Scientist: The target is a ubiquitin-like domain-containing protein from Lamiales, and the binder is a 79-residue minibinder.
Target sequence: MKLVAELLTGSLFYVEVKEDDTVGDLKREIGDQENLPTDRLIFILDDFYNNRTLMDNNETPLKDYGVRDSSHIYIFFEPADDIDSPTSCPKDSASNEPSSPNAAVT
Starting binder sequence: NNERNERIRDIIEIIIDYIVKNEENAEEYKELARKIVEENPGKTLRELLREVLSEILKATKDPKLRKRLEELLAYLESN

Structure prediction before any mutation:
């Protein structure tokens, strides 16, 4: 299915995903296509009935949020808030990285 | 028209709520955002968000929130 994505700047682009893809899969696809930081992308679904939904659960399938072919997605970035919580912040997995982030293989 | 204004308002409210969710003054910032959107009909999402972020930046002394707002403002300015 093909989605319409809109950046906060007003830029529009298409992104193609599988029907069973998750929010996390969409983040990876957009990050790769637009060269954006995947882990900082936040999506807002704008559905046809004037409902806007924050899609903040990466494990949830897109269809469970109501995403369909030609759905409109607004994209913004999670601002860095690591000043008080450096990379050793325990809750965001940064301190629990056992090895290089590239160890997962590309 | 009216649907476009409601769409932009809803999106800005979601973004601001997400950004300030851990702040003590979160409700104050969200109310400021609503007022700015309501007072500036016909502006784009980009223009309104810039104004909202700028006004919150002026209102806060929290260096963490200031950094987050500055980063988003820089993104909006670069594009």
């Amino acid at each position: 299915m093909k989605l319409v994505a809109e950046l906060l700047t007003g830029s529009l682009f298409y992104v193609e995903v599988k029907e069973d893809d998750t929010v996390g899969d969409l983040k990876r696809e957009i990050g790769d296509q637009e060269n954006l930081p995947t882990d900082r992308l936040i999506f807002i679904l704008d559905d046809f009935y004037n409902n806007r939904t924050l899609m903040d659960n990466n494990e949830t399938p897109l269809k469970d949020y109501g995403v369909r072919d030609s759905s409109h997605i607004y994209i913004f970035f999670e601002p860095a808030d690591d000043i008080d919580s450096p990379t050793s912040c325990p809750k965001d997995s940064a301190s629990n990285e056992p090895s290089s982030p590239n160890a997962a293989v590309t | 028209n009216n649907e476009r204004n409601e769409r932009i308002r809803d999106i800005i409210e979601i973004i601001i709520d997400y950004i300030v969710k851990n702040e003590e003054n979160a409700e104050e910032y969200k109310e400021l955002a609503r007022k700015i959107v309501e007072e500036n009909p016909g502006k784009t999402l980009r223009e309104l968000l810039r104004e909202v972020l700028s006004e919150i930046l002026k209102a806060t002394k929290d260096p963490k929130l200031r950094k987050r707002l500055e980063e988003l403002l820089a993104y909006l300015e670069s594009n």
Both the structures and the verdicts on binding we discuss are computed predictions; nothing here has been measured. Trial one joins E71Q + L72M, neighbours on the binder's helix 4. Would that variant bind better or worse than the starting design?

Colleague: Much better, by prediction, so it becomes the parent. The original Glu71 lies against target Pro79 and hydrogen-bonds to the backbone of Ala80. Gln71 keeps both, adds a hydrogen bond to Arg40 and touches Ala80 as well. Met72 holds the same Pro79 contact that Leu72 had. The extra contacts at 71 may account for the gain, but the two replacements came together, so neither can claim it.

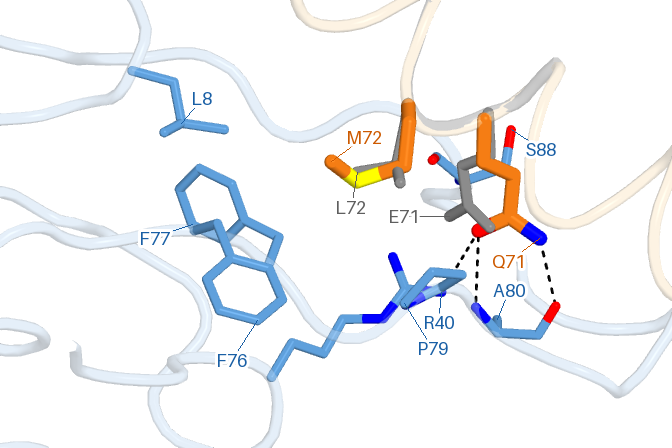
E71Q + L72M on the binder, with the old side chains in gray, the new ones in orange and target residues including Arg40, Pro79 and Ala80 in blue. Only one of the repeated predictions is pictured each time, with dashes for its possible hydrogen bonds; a bond that most other predictions lack is treated as absent in the text.

Scientist: Next, R68D + M72S, also on helix 4. Does this pair disrupt the association?

Colleague: Yes, severely, according to the prediction; the parent stays. In the parent, Arg68 pairs with target Glu78 and covers Pro79. Asp68 still reaches Pro79 but loses the salt bridge and puts a negative charge close to Asp81. Ser72 retains only a slight touch on Pro79, where Met72 sat firmly. A likely reason is charge repulsion plus lost nonpolar surface, in unknown proportions.

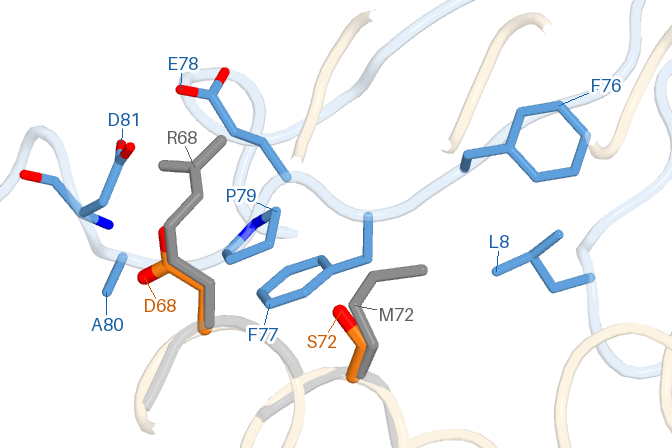
R68D + M72S beside target residues Glu78, Pro79 and Asp81.

Scientist: Weaker or stronger: the binder with E51I + K67R? Position 51 is on helix 3, and 67 is on helix 4.

Colleague: Stronger, by a plain margin in the prediction, and both replacements are carried forward. Residue 51 has no steady target contact before or after. Lys67 had none either, while Arg67 grazes Ile83 and Pro86. That is thin evidence, so the contacts don't really explain the gain.

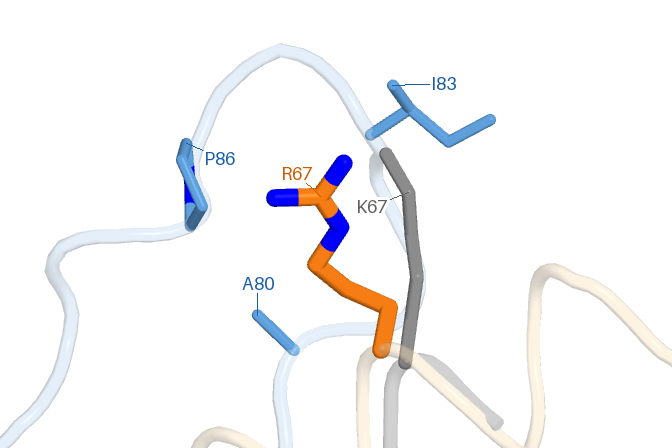
K67R near target residues Ala80, Ile83 and Pro86.

Scientist: Can I order I11V + Y75E, on helices 1 and 4, without worrying about losing binding?

Colleague: No, binding is expected to drop a long way, and the parent stands. Tyr75 touches Thr9, Phe77, Pro90 and Asp92 of the target and hydrogen-bonds to Asp92. Glu75 swaps all that for a salt bridge with Arg40, and the binder's neighbouring Asn79 loses its grip on Pro90 and Asp92. Val11 keeps Tyr74 and adds Ile44. The likelier culprit is the lost aromatic surface at 75, though the pair doesn't prove it.

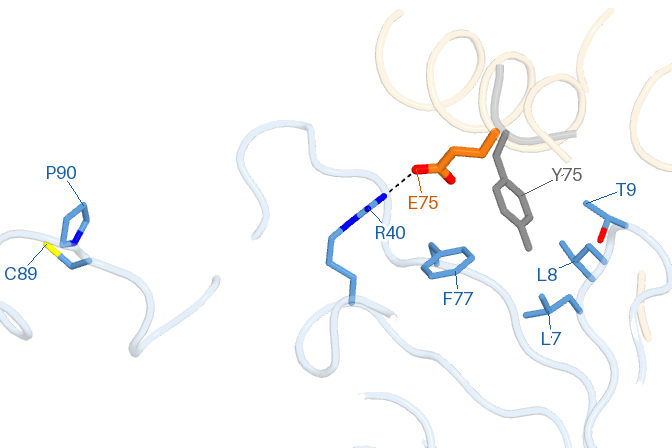
Y75E among target residues Thr9, Arg40, Phe77 and Pro90.

Scientist: Say whether I15Y + R46I hurts or helps. Position 15 is on helix 1, and 46 is on helix 3.

Colleague: It hurts, and the predicted loss is large, so neither is kept. Ile15 nestles against target Leu8, Ile44 and Phe76. Tyr15 keeps Phe76, gains Ile42 and a hydrogen bond to the backbone of Phe77, but leaves Leu8 and Ile44. Ile46 only grazes Thr9, which Arg46 held properly. Tyr18 and Tyr75 on the binder lose contacts too. Perhaps the bulkier ring fits poorly at 15.

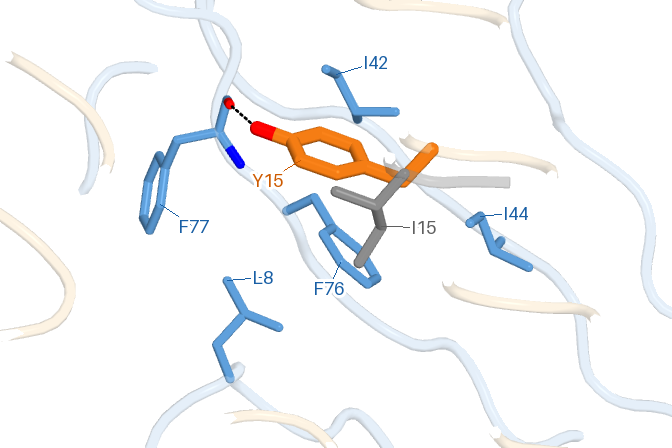
I15Y beside target residues Leu8, Ile42, Ile44, Phe76 and Phe77.

Scientist: Evaluate R67M + R68T on helix 4: better binder, worse binder, or equivalent?

Colleague: Equivalent, as predicted, and the parent is unchanged. Met67 settles on Ile83, where Arg67 only brushed it. Thr68 keeps Pro79 but gives up the salt bridge Arg68 makes with Asp81. The gain and the loss may roughly cancel.

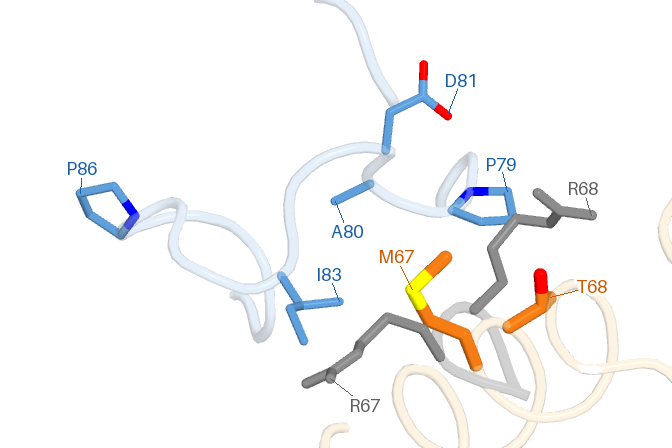
R67M + R68T with target residues Pro79, Asp81 and Ile83 among those drawn.

Scientist: Would the R7L + R67I variant bind better or worse than the parent? Position 7 is on helix 1.

Colleague: Neither; the prediction puts it about level, and the parent remains. Leu7 touches the same three target residues as Arg7: Asp46, Arg52 and Tyr74. Ile67, like Met67 before it, rests on Ile83. So a nonpolar chain seems tolerated at both positions, at least in this combination.

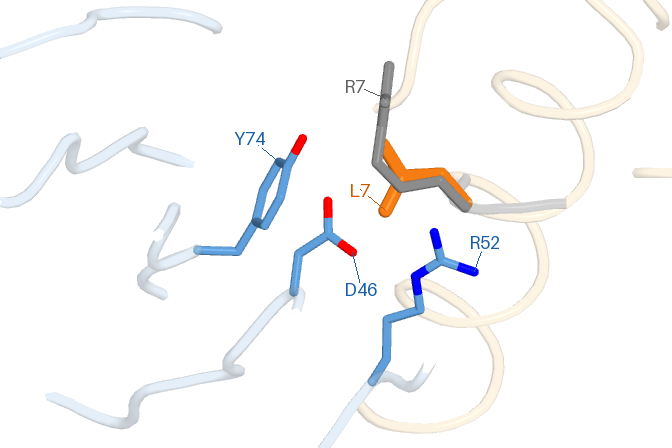
R7L near target residues Asp46, Arg52 and Tyr74.

Scientist: Does I11E + N79H disrupt the association? Position 79 is the loop at the binder's very end.

Colleague: Yes, the modelled binding falls sharply, and the parent holds. Glu11 still touches Tyr74, as Ile11 does, but brings a negative charge close to target Asp46. Asn79 hydrogen-bonds to the backbone of Pro90 and Asp92; His79 gives those up and leans on Thr9 instead. Repulsion at 11 and lost hydrogen bonds at 79 are both plausible causes.

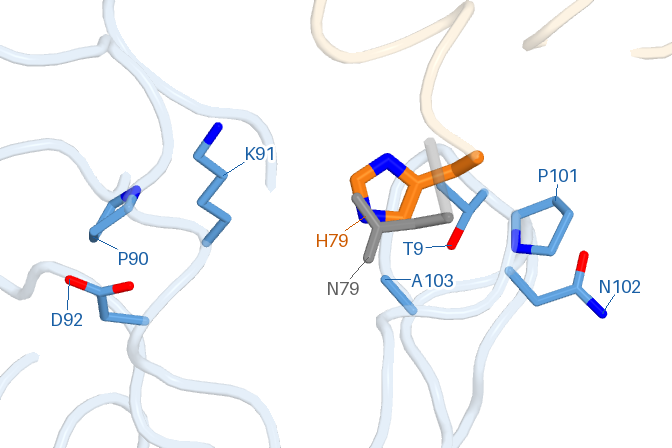
N79H with target residues Thr9, Pro90, Lys91 and Asp92 among those drawn.

Scientist: Weaker or stronger: the binder with R68I + S78R, both on helix 4?

Colleague: Weaker, plainly though not drastically, in the prediction; the parent stays. Ile68 keeps Pro79 but can't make the salt bridge to Asp81. Arg78 gains a firmer contact with Cys89 than Ser78 had. Losing that salt bridge can't be the whole story, since Thr68 lost it too, in a variant predicted to hold level. The contacts leave this one open.

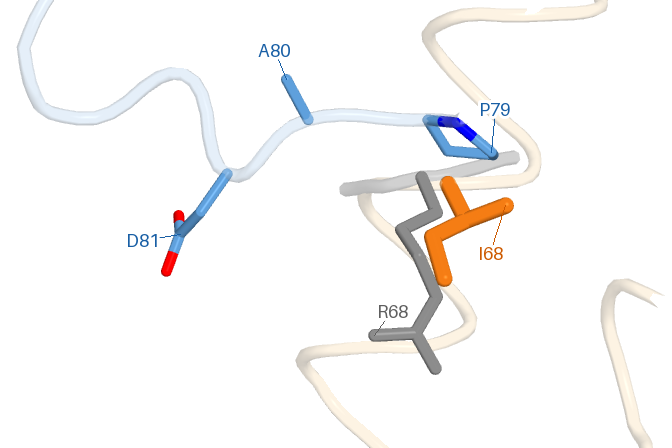
R68I near target residues Pro79, Ala80 and Asp81.

Scientist: Can I order L45A + L49Q, both on helix 3, and keep binding?

Colleague: No, a large drop is predicted, and neither goes forward. Leu45 covers target Tyr74, and Leu49 covers Leu8. Ala45 loses Tyr74, and both new residues merely graze Leu8. On the binder, Gln71 and Tyr75 lose contacts as well. The probable reason is that a short chain and a polar one supply too little nonpolar surface.

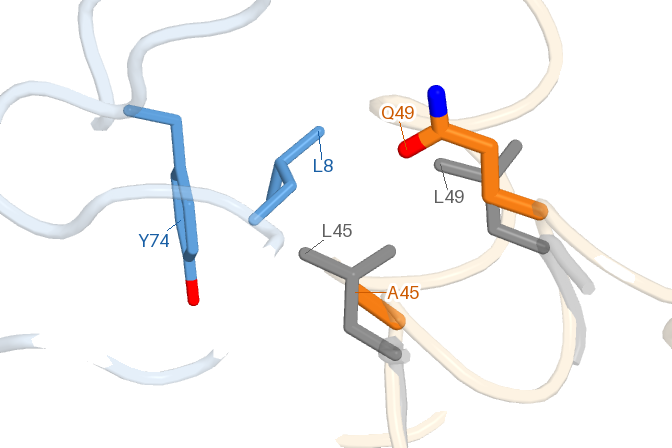
L45A + L49Q beside target residues Leu8 and Tyr74.

Scientist: Say whether I14D + N79I helps or hurts. Position 14 is mid-helix 1.

Colleague: It hurts, heavily by prediction, and the whole pose shifts; the parent is kept. Ile14 sits against Ile44, Arg52 and Leu54. Asp14 forms a salt bridge with Arg52 but abandons the two nonpolar residues. Ile79, like His79, trades the Pro90 and Asp92 hydrogen bonds for Thr9. A charge placed among nonpolar neighbours is a reasonable suspect, but 79 may share the blame.

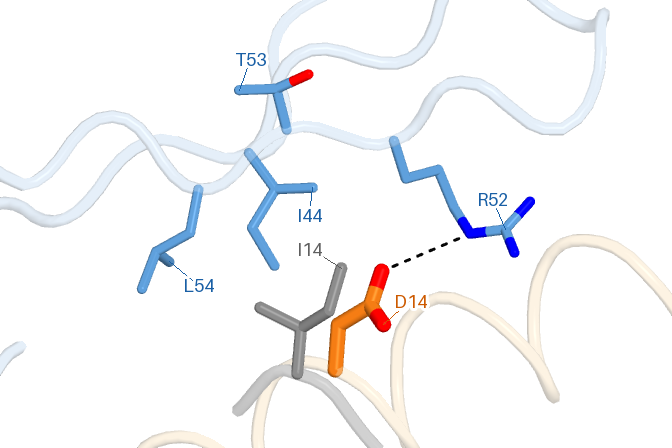
I14D among target residues Ile44, Arg52, Thr53 and Leu54.

Scientist: Evaluate E6I + I14A on helix 1: better, worse, or equivalent?

Colleague: Worse, again by a wide predicted margin, so the parent stands. Ala14 reaches only Arg52, losing Ile44 and Leu54, probably because it is too short. Glu6 made light contact with Asn50 and Arg52; Ile6 makes nothing steady. The binder's Arg7, Tyr75 and Asn79 also lose contacts.

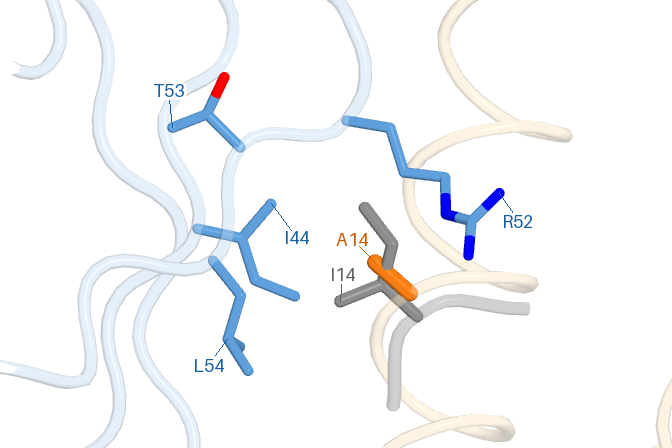
I14A near target residues Ile44, Arg52, Thr53 and Leu54.

Scientist: Would R7N + R67K bind better or worse than the parent?

Colleague: Worse, by a moderate predicted step, and the parent is retained. Asn7 hydrogen-bonds to Asp46 and Tyr74 but lies against Arg52 alone. Lys67 has no steady contact. Since Leu7 kept the full surface of Arg7 and held level, the shorter Asn may simply cover too little, though Lys67 could contribute.

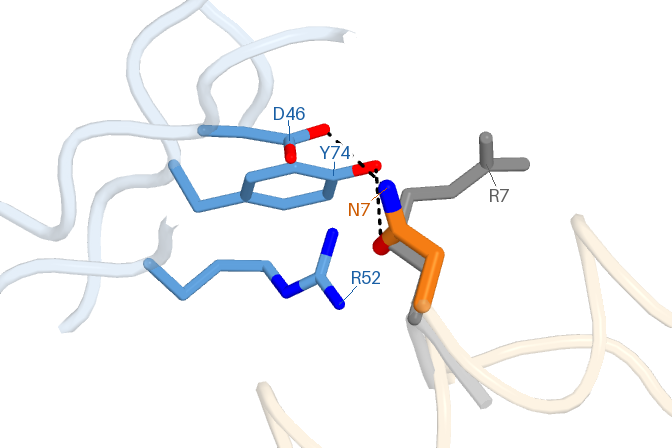
R7N beside target residues Asp46, Arg52 and Tyr74.

Scientist: Does I15F + Y18R, both on helix 1, disrupt the association?

Colleague: Yes, strongly, in the prediction; the parent doesn't change. Phe15 repeats the Tyr15 pattern, gaining Ile42 but losing Leu8 and Ile44. Tyr18 touches Ile42, Leu54, Phe76 and Glu78, with a hydrogen bond to Glu78. Arg18 forms salt bridges with Asp56 and Glu78 but lets go of Phe76. The new charge pairs evidently don't compensate for the pair's losses.

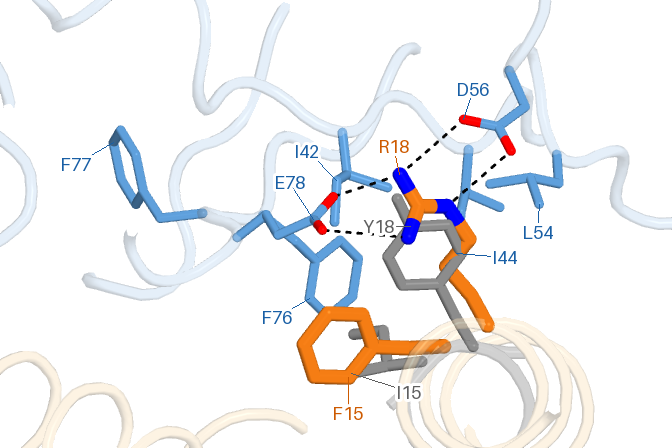
I15F + Y18R with target residues Ile44, Asp56, Phe76 and Glu78 among those drawn.

Scientist: Weaker or stronger: I14L + A74P, on helices 1 and 4?

Colleague: Weaker, with another large predicted fall, and the parent stays. Leu14 keeps Ile44 and Arg52 but exchanges Leu54 for Thr53. Ala74 only skims Cys89, and Pro74 has no steady contact. Proline tends to break helices, so it may do much of the damage; the mild-looking change at 14 can't be judged alone.

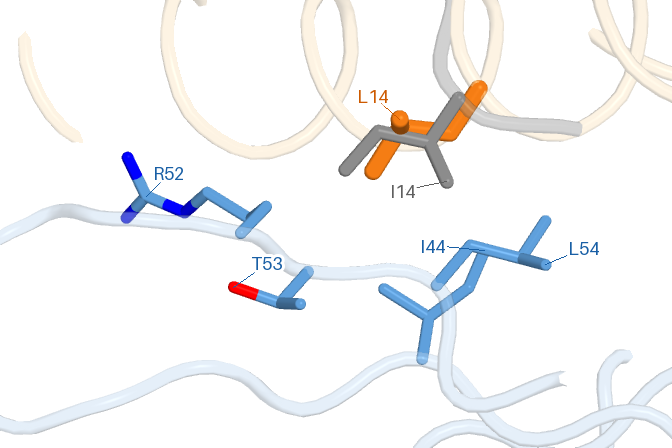
I14L near target residues Ile44, Arg52, Thr53 and Leu54.

Scientist: Can I order L57I + K64E, on helices 3 and 4, without losing binding?

Colleague: Yes, binding should improve, by a plain predicted margin, and both replacements join the parent. The contacts don't say why. Residue 57 has no steady target contact either way, and Glu64 gives up only the faint touch Lys64 had on Asp81.

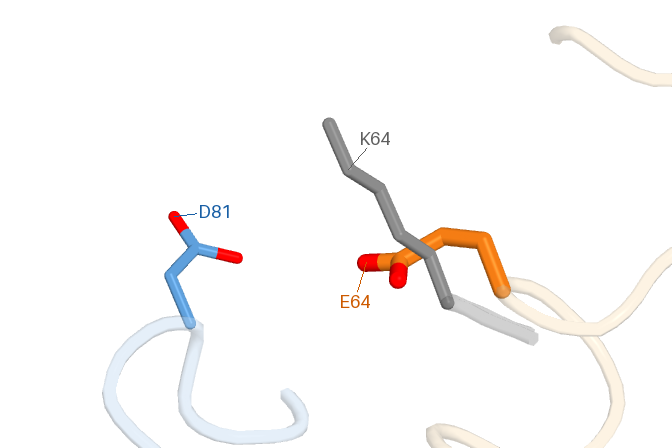
K64E near target residue Asp81.

Scientist: So which design finishes as the overall best?

Colleague: This last one, carrying E71Q, L72M, E51I, K67R, L57I and K64E. It is predicted to bind far better than the starting design, with a confident modelled interface.
Final binder sequence: NNERNERIRDIIEIIIDYIVKNEENAEEYKELARKIVEENPGKTLRELLRIVLSEIIKATKDPELRRRLEQMLAYLESN

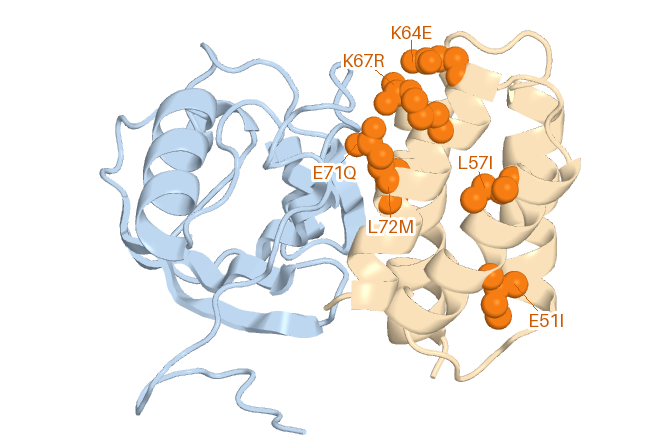
The whole final complex, target in pale blue and binder in pale orange, with the side chains that differ from the start as orange spheres.

Scientist: What does this target want from a binder, then?

Colleague: Every trial paired two replacements, so these are leanings. The predictions favor a nonpolar stripe on helix 1: Ile at 11, 14 and 15, with Tyr at 18, against Ile44, Leu54, Phe76 and Tyr74. Every variant changing one of these was predicted far weaker, including those that gained salt bridges. They also favor Leu at 45 and 49 to cover Tyr74 and Leu8.

On helix 4, they favor Gln71 and Met72 around Pro79 and Ala80, and Tyr75 with Asn79 holding the Pro90 to Asp92 stretch. Position 7 seems to want reach, from Arg or Leu, more than charge. Position 67 accepts Arg, Met or Ile, and 68 accepts Arg or Thr.

What to avoid: negative charge near Asp46 or Asp81, small or polar chains where nonpolar ones cover the target, aromatic rings at 15, and proline within helix 4. Finally, E51I and L57I, which make no steady contact, sit in improved designs, so residues away from the interface deserve testing too.